Biochemist: The target is a DinB family protein from Pantoea: MCRLTTLTLMKHKRWINAGMLTAIKGMNADRDQAERKGMLSLMHHIYTTDIGERASLTGGMHEYTALHSGRIPEAAALAMSMADCCRWHVDCLRHLSTDELDLQVPYRRADGKMTQSTAVLLAQVSEHDT

The starting minibinder is: MTLEEYLAELREAAANGASAREFARILAQLLRIYRRDPEARDRIEEVIEEMERSDSEDVASAARLYRYYFREMERLQ

Backbone model:
């Protein structure tokens, strides 16, 4: 995955997240309660995944957190948090040198530490489940 | 709007190089349909596969994000 391709994915992710949260905010909370909650829960899940990757990039450690929190944030607050996180990743990708992108960053999984390049971790924020 | 109208809008957006904002609006509506209507899922995935084969990196990127969001929606159900 090259830098330009990853930037394109992050640009689209930023706009799509904003559009999704705007749509959620426009849903009738009484009539569409279950649907609204389901869509908001999806966006929250995506955010917690992104924040985990950010933690790995900033501290060299990736901490697993519960993906199924019982608390769903308000749509407006989540929209701001997701936009901020995505902006951080875009800035990170734009400003890192080729040498910095090739640096191995430790992250955690169930059986201990492993390493991954900064470029791969940034690509995972923009692309998942491949 | 109906499923087929949203899919036509998605194809038109893909063909005309629409902005990521326009794709986001369409995605939000397609996710609502996808969650509620299992028969719509195959139709939506067919169009997403079509977009993924686009020569436009913007369109292919949007398709990958649509697929990711649809799969995460299924996983949470």
């Amino acid at each position: 995955m090259c830098r330009l391709t990853t930037l394109t994915l992050m640009k689209h992710k930023r706009w799509i997240n904003a559009g999704m949260l705007t749509a959620i905010k426009g849903m009738n909370a009484d009539r569409d309660q279950a649907e609204r909650k389901g869509m908001l829960s999806l966006m929250h899940h995506i955010y917690t995944t992104d924040i985990g990757e950010r933690a790995s990039l900033t501290g060299g450690m990736h901490e697993y957190t519960a993906l199924h929190s019982g608390r769903i944030p308000e749509a407006a607050a989540l929209a701001m948090s997701m936009a901020d996180c995505c902006r951080w990743h875009v800035d990170c990708l734009r400003h890192l040198s080729t040498d910095e992108l090739d640096l191995q960053v430790p992250y955690r999984r169930a059986d201990g530490k492993m390493t991954q390049s900064t470029a791969v971790l940034l690509a995972q924020v923009s692309e998942h489940d491949t | 709007m109906t499923l087929e109208e949203y899919l036509a809008e998605l194809r038109e957006a893909a063909a005309n190089g629409a902005s990521a904002r326009e794709f986001a609006r369409i995605l939000a509506q397609l996710l609502r349909i996808y969650r509620r209507d299992p028969e719509a899922r195959d139709r939506i995935e067919e169009v997403i596969e079509e977009m993924e084969r686009s020569d436009s990196e913007d369109v292919a990127s949007a398709a990958r994000l649509y697929r990711y969001y649809f799969r995460e929606m299924e996983r949470l159900q």

Structural biologist: All structures and binding effects here are computed, and would need confirming by experiment.

Biochemist: What do R21E and R35Q, both in the binder's helix 2, do?

Structural biologist: Predicted affinity is higher, so this candidate becomes the baseline. Binder Arg21 lies against target Trp15, whereas Glu21 finds no stable partner. Binder Arg35 only grazes the target, but Gln35 hydrogen-bonds to the backbone of target Glu35. That bond may help, though the two mutations' effects cannot be separated.

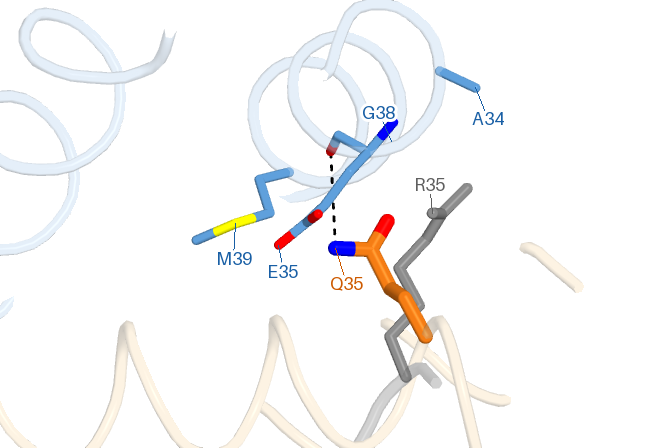
R35Q beside target Ala34, Glu35, Gly38 and Met39, with the old side chain gray, the new one orange and target residues blue. Each close-up shows one of several predicted models, with close polar atoms joined by dashes; the description keeps to bonds found in a majority of the models.

Biochemist: And adding S61F, L65I and M73Y in helix 4?

Structural biologist: That scores above the baseline, and all three carry forward. Phe61 keeps serine's contacts with target Leu9 and His12 and also reaches Thr8, plausibly because a ring covers more surface. Ile65 retains target His12 and Ile16 but releases Lys13, which now hydrogen-bonds to binder Tyr68. Tyr73 keeps target Leu42 and loses Met39. The credit belongs to the set.

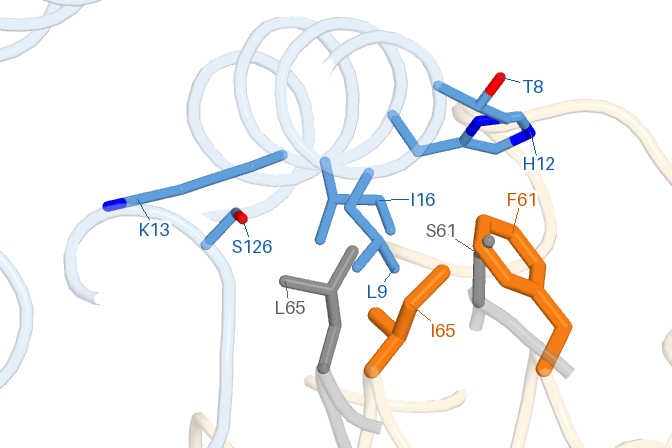
L65I and S61F with target Thr8, Leu9, His12, Lys13, Ile16 and Ser126.

Biochemist: What happens with A24M in helix 2?

Structural biologist: Predicted affinity is far lower. Binder Ala24 nestles against target Ile16 and Gly19, and with methionine there the complex has no reliable predicted arrangement. The helices probably approach too closely for a long side chain.

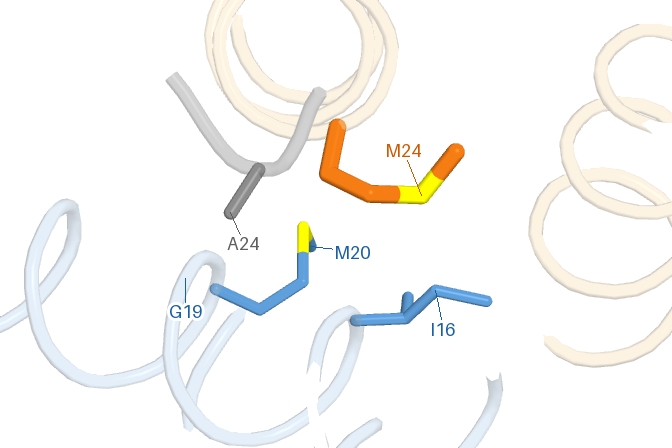
A24M with target Ile16, Gly19 and Met20.

Biochemist: How about R67N with Y69D, in helix 4?

Structural biologist: The pair scores far below the baseline. Binder Arg67 touches target His128, while Tyr69 packs against target Ile16 and Ile46 and hydrogen-bonds to Asn17. The candidate cannot be placed with confidence. Putting a charge among those isoleucines is a likely cost, although Asn67 may contribute.

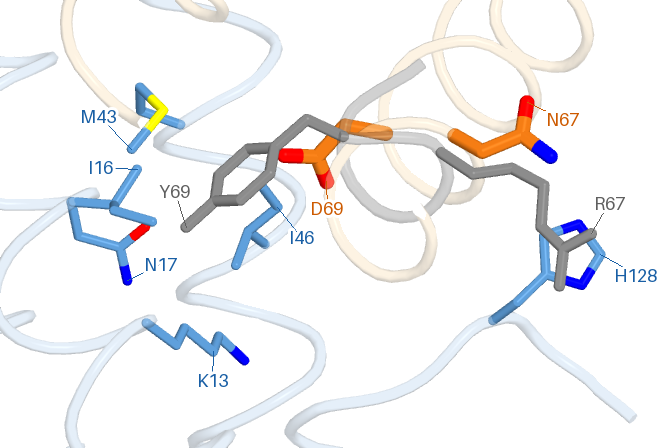
Y69D and R67N overlaid on the earlier design's pose, with target Lys13, Ile16, Asn17, Met43, Ile46 and His128.

Biochemist: Where does R32W, in helix 2, come out?

Structural biologist: Below the baseline. Binder Arg32 forms salt bridges with target Asp32 and Glu35 and leans on Met27 and Met39. Tryptophan touches both acids and hydrogen-bonds to the aspartate, but leaves the methionines. A neutral ring seems a poor substitute for positive charge here.

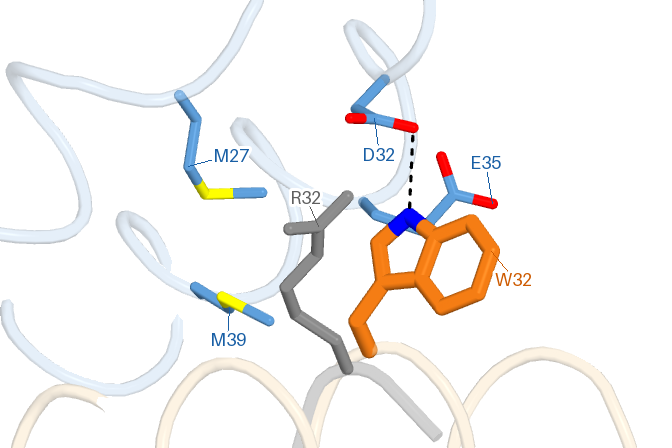
R32W with target Met27, Asp32, Glu35 and Met39.

Biochemist: What about Y68H and R71I in helix 4?

Structural biologist: Together they give a much lower predicted affinity. Binder Tyr68 hydrogen-bonds to target Lys13 and the Val125 backbone, and packs against Ile46 and Glu127. The shorter histidine reaches only target His128, a residue that Arg71 rests on but Ile71 hardly meets. Either loss could matter.

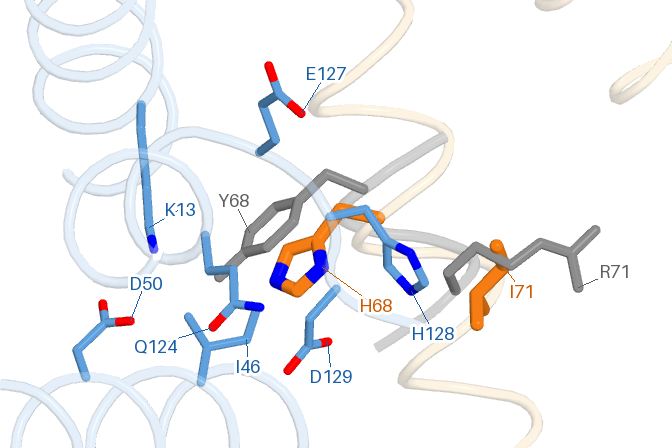
Y68H and R71I with target Lys13, Ile46, Glu127, His128 and Asp129.

Biochemist: And L76S, near the end of helix 4?

Structural biologist: Predicted affinity is essentially unchanged, and the baseline stays. Binder Leu76 touches target Ser41 and His45, while serine keeps only His45. Leucine's bulk appears dispensable at this edge of the interface.

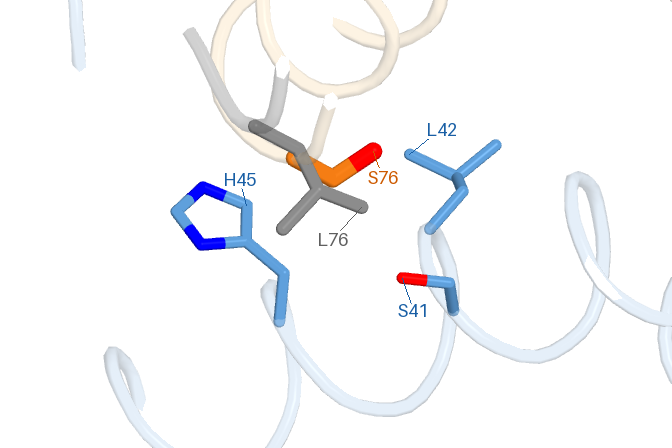
L76S with target Ser41, Leu42 and His45.

Biochemist: Suppose A20R and L27I in helix 2 are combined with L76I.

Structural biologist: That candidate scores below the baseline. Arg20 lies against target Trp15 as alanine does, Ile27 adds target Ile16 to its Met20 contact, and Ile76 adds target Leu42. Binder Ile65, however, loses target Ile16. The contacts give no clear explanation for the drop.

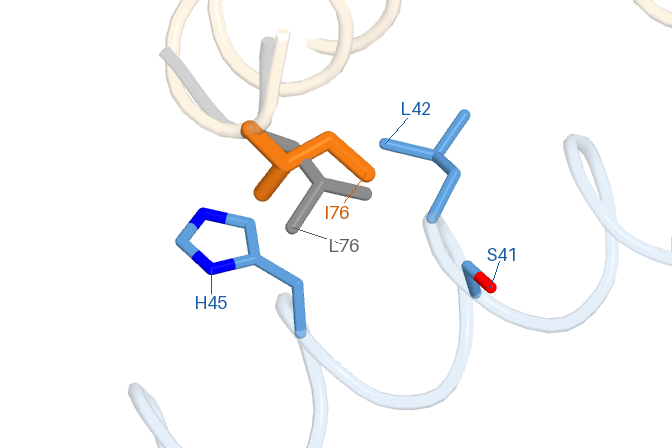
L76I with target Ser41, Leu42 and His45.

Biochemist: What comes of A24S and L31A in helix 2?

Structural biologist: Predicted affinity is lower. Ser24 trades alanine's packing against target Ile16 and Gly19 for a hydrogen bond to the Trp15 backbone. Ala31 keeps target Met20 but loses leucine's contact with Leu42, and binder Tyr68 lets go of target Lys13. The new bond apparently fails to repay these losses.

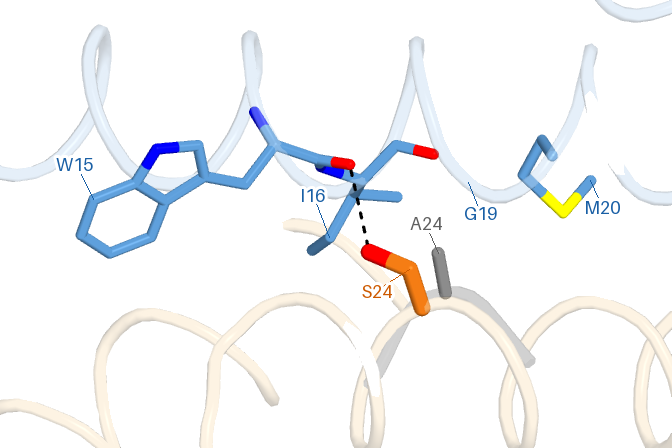
A24S with target Trp15, Ile16, Gly19 and Met20.

Biochemist: How does A28I, in the same helix, fare?

Structural biologist: It scores above the baseline and replaces it. Binder Ala28 scarcely reaches the target, whereas isoleucine packs against target Met20 and Met39, probably filling spare hydrophobic space. Nearby contacts shift too: binder Phe23 gains target Trp15 and binder Glu21 gains target Thr22, while binder Leu31 loses target Met20 and Leu42.

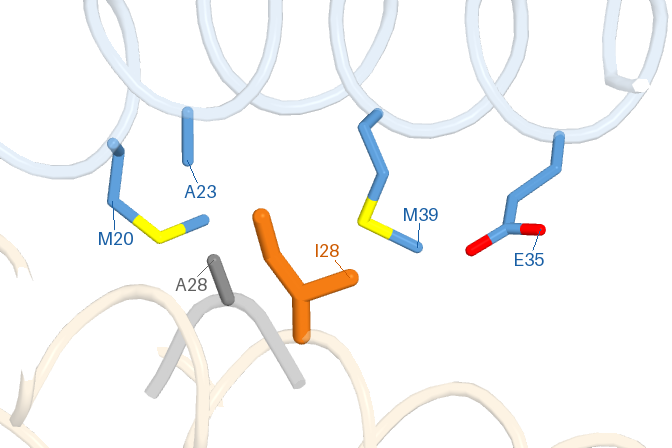
A28I with target Met20, Ala23, Glu35 and Met39.

Biochemist: With Ile28 in place, what do E21K and R64T do?

Structural biologist: They leave predicted affinity lower. Lys21 touches target Thr22 just as glutamate does. In helix 4, Thr64 keeps target Leu9 but lacks arginine's salt bridge to Glu127. That missing charge pair is a plausible cause, though the reversed charge at binder position 21 could also count.

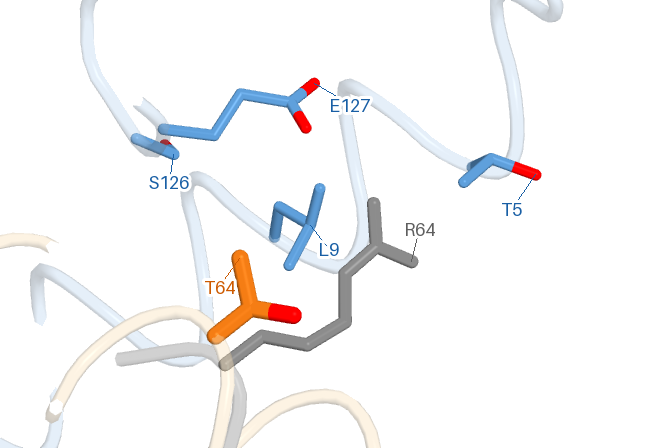
R64T with target Thr5, Leu9, Ser126 and Glu127.

Biochemist: And A20V together with L76A?

Structural biologist: This one falls far below the baseline. Val20 keeps alanine's contact with target Trp15, and Ala76 retains target His45 but loses Leu42. Binder Glu21, Phe23 and Ala24 each lose a contact as well. Since serine is tolerated at 76 in the earlier baseline, I suspect the branched valine disturbs helix 2, but it is not tested alone.

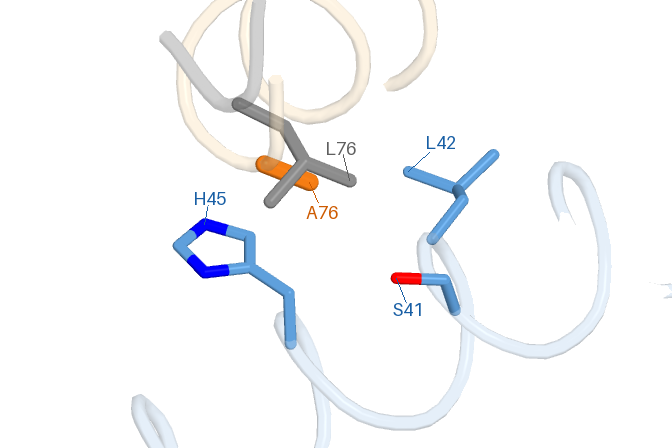
L76A with target Ser41, Leu42 and His45.

Biochemist: What is the outcome for A24P with R32A?

Structural biologist: Much lower predicted affinity. Pro24 keeps alanine's contacts with target Gly19 and Met20 and adds Ile16, but proline lacks the backbone NH that a helix uses for hydrogen bonding. Ala32 gives up arginine's salt bridge to target Glu35. Helix strain and lost charge could both contribute.

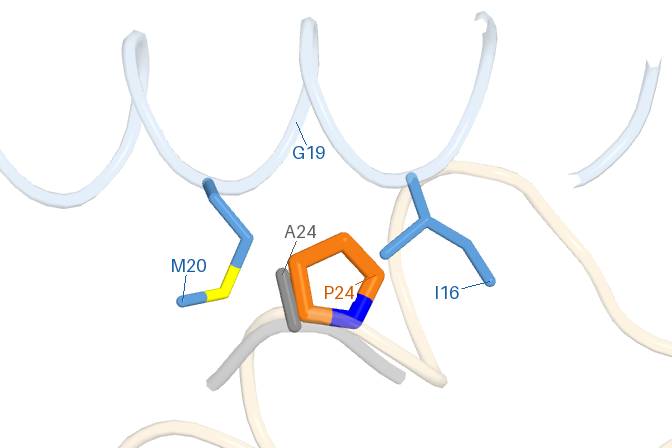
A24P with target Ile16, Gly19 and Met20.

Biochemist: What does R71E do on its own?

Structural biologist: It scores far below the baseline. Arginine and glutamate both rest against target His128, so that contact does not explain it. The histidine sits between target Glu127 and Asp129, which suggests that this acidic loop repels an added negative charge.

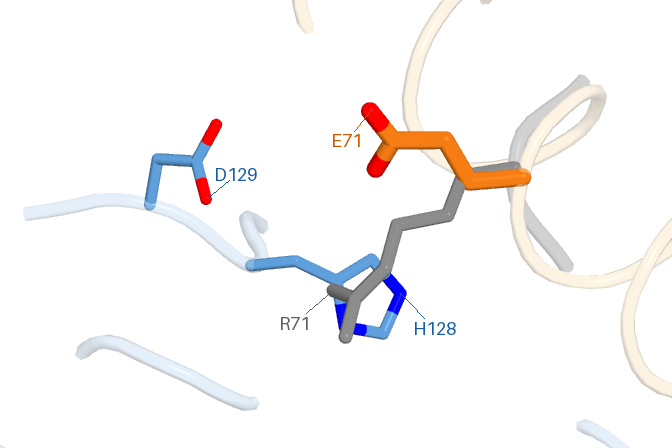
R71E with target His128 and Asp129.

Biochemist: How do R64Q and Y73F compare with the baseline?

Structural biologist: Their predicted affinity is lower. Gln64 stays on target Leu9 without arginine's salt bridge to Glu127, while Phe73 keeps target Leu42 and adds Met39. Both neutral replacements at binder position 64 accompany a drop, which points to the charge, although each comes with another mutation.

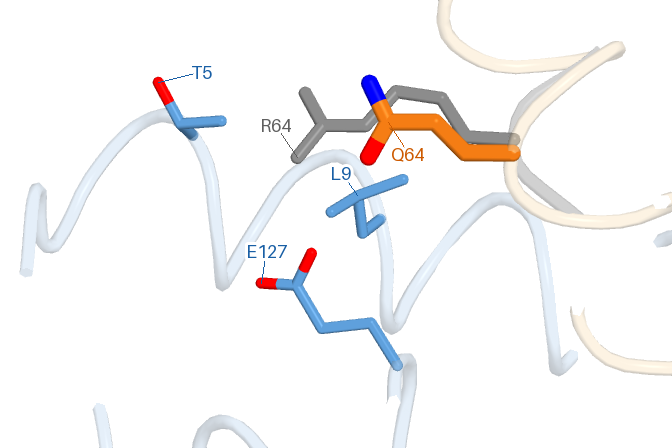
R64Q with target Thr5, Leu9 and Glu127.

Biochemist: What about R67V, Y68D and R71E, all in helix 4?

Structural biologist: The trio scores well below the baseline, by a large margin. Neither arginine nor valine at 67 holds a lasting contact here. Asp68 keeps only target His128, losing tyrosine's contacts with Lys13, Ile46 and Ser126, and Glu71 leaves His128. Two new acids by an acidic loop probably hurt, but R71E alone already causes a large drop.

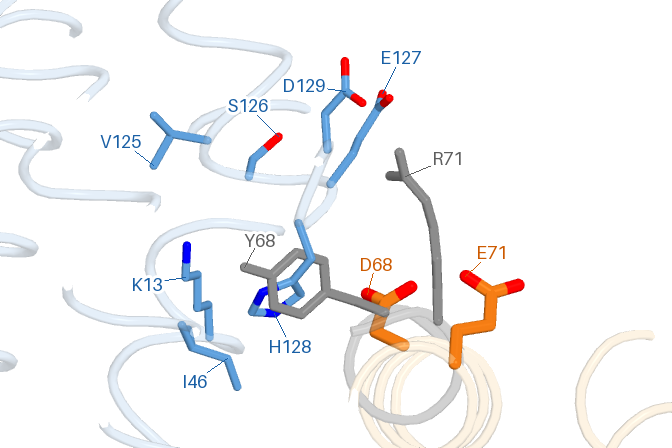
Y68D and R71E with target Lys13, Ile46, Ser126, Glu127, His128 and Asp129.

Biochemist: And the combination of E21H, I65L and Y68K?

Structural biologist: Predicted affinity is far lower, and no dependable binding arrangement emerges. In the baseline, binder Glu21 touches target Thr22, binder Ile65 covers target His12, Lys13 and Ile16, and binder Tyr68 hydrogen-bonds to that lysine. The starting design accommodates Leu65, so I suspect Lys68, which removes the ring and may bring like charges together.

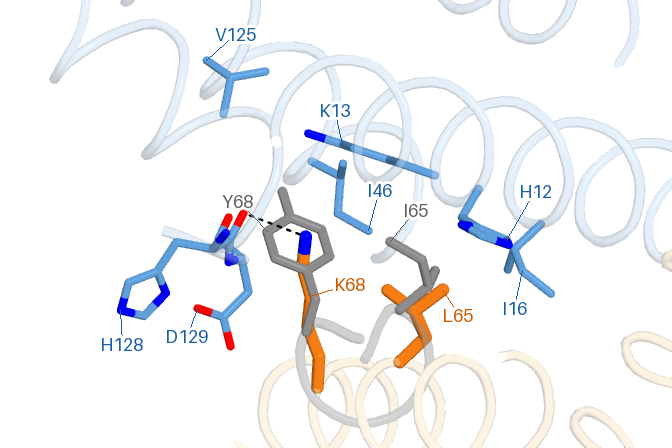
Y68K and I65L with target His12, Lys13, Ile16, Ile46 and His128.

Biochemist: What happens with A18V, in a binder loop, and F61Q?

Structural biologist: The candidate lands far below the baseline. Alanine and valine at 18 both merely brush target Trp15. Binder Phe61 spans target Thr5, Thr8, Leu9 and His12, but glutamine keeps only the last two. The salt bridge from binder Arg64 and the hydrogen bond from binder Asp58 also disappear, so the ring may steady this whole region.

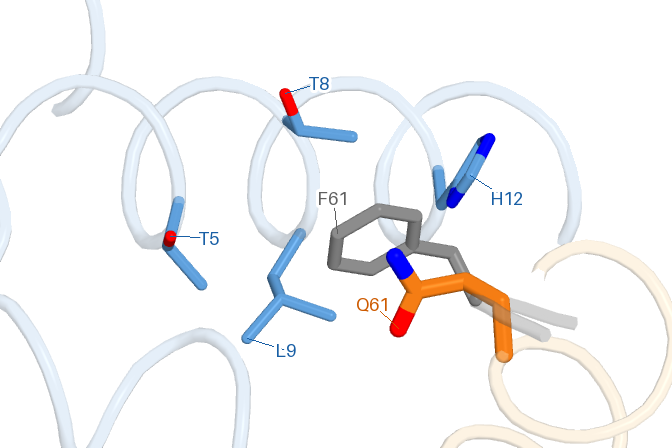
F61Q with target Thr5, Thr8, Leu9 and His12.

Biochemist: How do I28T, R32K and R71N do?

Structural biologist: They score below the baseline. Thr28 keeps target Met39 but exchanges Met20 for Ala23. Lys32 forms its salt bridge with target Asp32 instead of Glu35, and Asn71 hydrogen-bonds to target His128 but lacks arginine's charge. Weaker hydrophobic packing at 28 is one possible cause among the three.

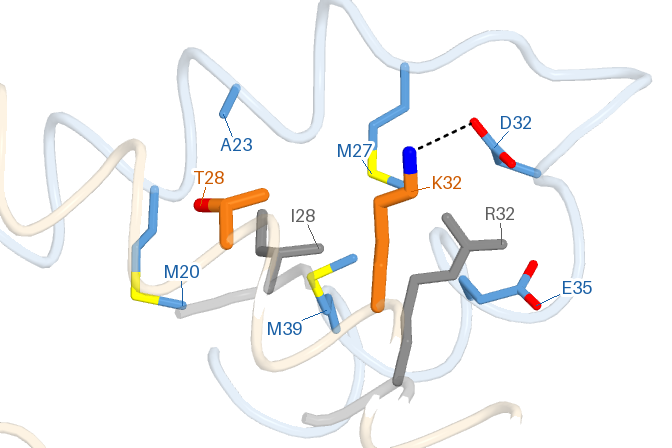
I28T and R32K with target Met20, Ala23, Met27, Asp32, Glu35 and Met39.

Biochemist: Which design is best overall?

Structural biologist: The one carrying R21E, A28I, R35Q, S61F, L65I and M73Y. It scores far above the start, with a confidently predicted interface: MTLEEYLAELREAAANGASAEEFARILIQLLRIYQRDPEARDRIEEVIEEMERSDSEDVAFAARIYRYYFREYERLQ

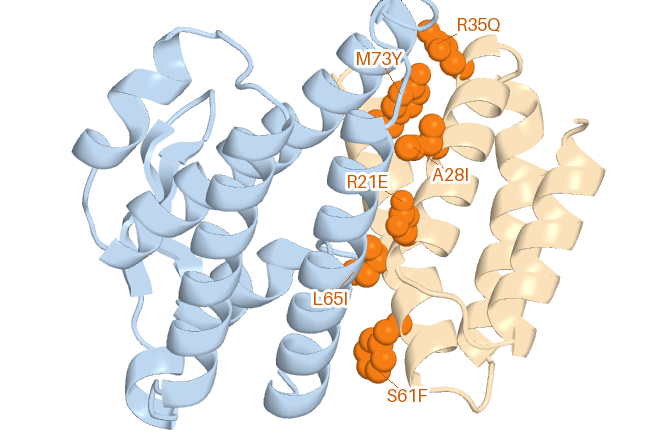
The final complex, with the target pale blue, the binder pale orange and side chains that differ from the start as orange spheres.

Biochemist: So what does this target want from a binder?

Structural biologist: The predictions favor hydrophobic packing from two helices, flanked by positive charges. On binder helix 2, they favor alanine at 20 and 24, close against target Trp15 and Gly19, and isoleucine at 28 between target Met20 and Met39. On helix 4, they favor Phe61 over target Leu9 and His12, an aliphatic residue at 65, and tyrosines at 68 and 69, which combine packing on target Ile46 with hydrogen bonds to Lys13 and Asn17. Binder Arg32 suits target Glu35, and binder Arg64 and Arg71 suit the acidic loop around target His128. Binder position 76 tolerates serine.

The clearest things to avoid, from single mutations, are a long side chain at binder position 24, tryptophan at 32 and glutamate at 71. Combined mutations also argue against proline at 24, neutral residues at 64, and removing the rings at 61, 68 or 69.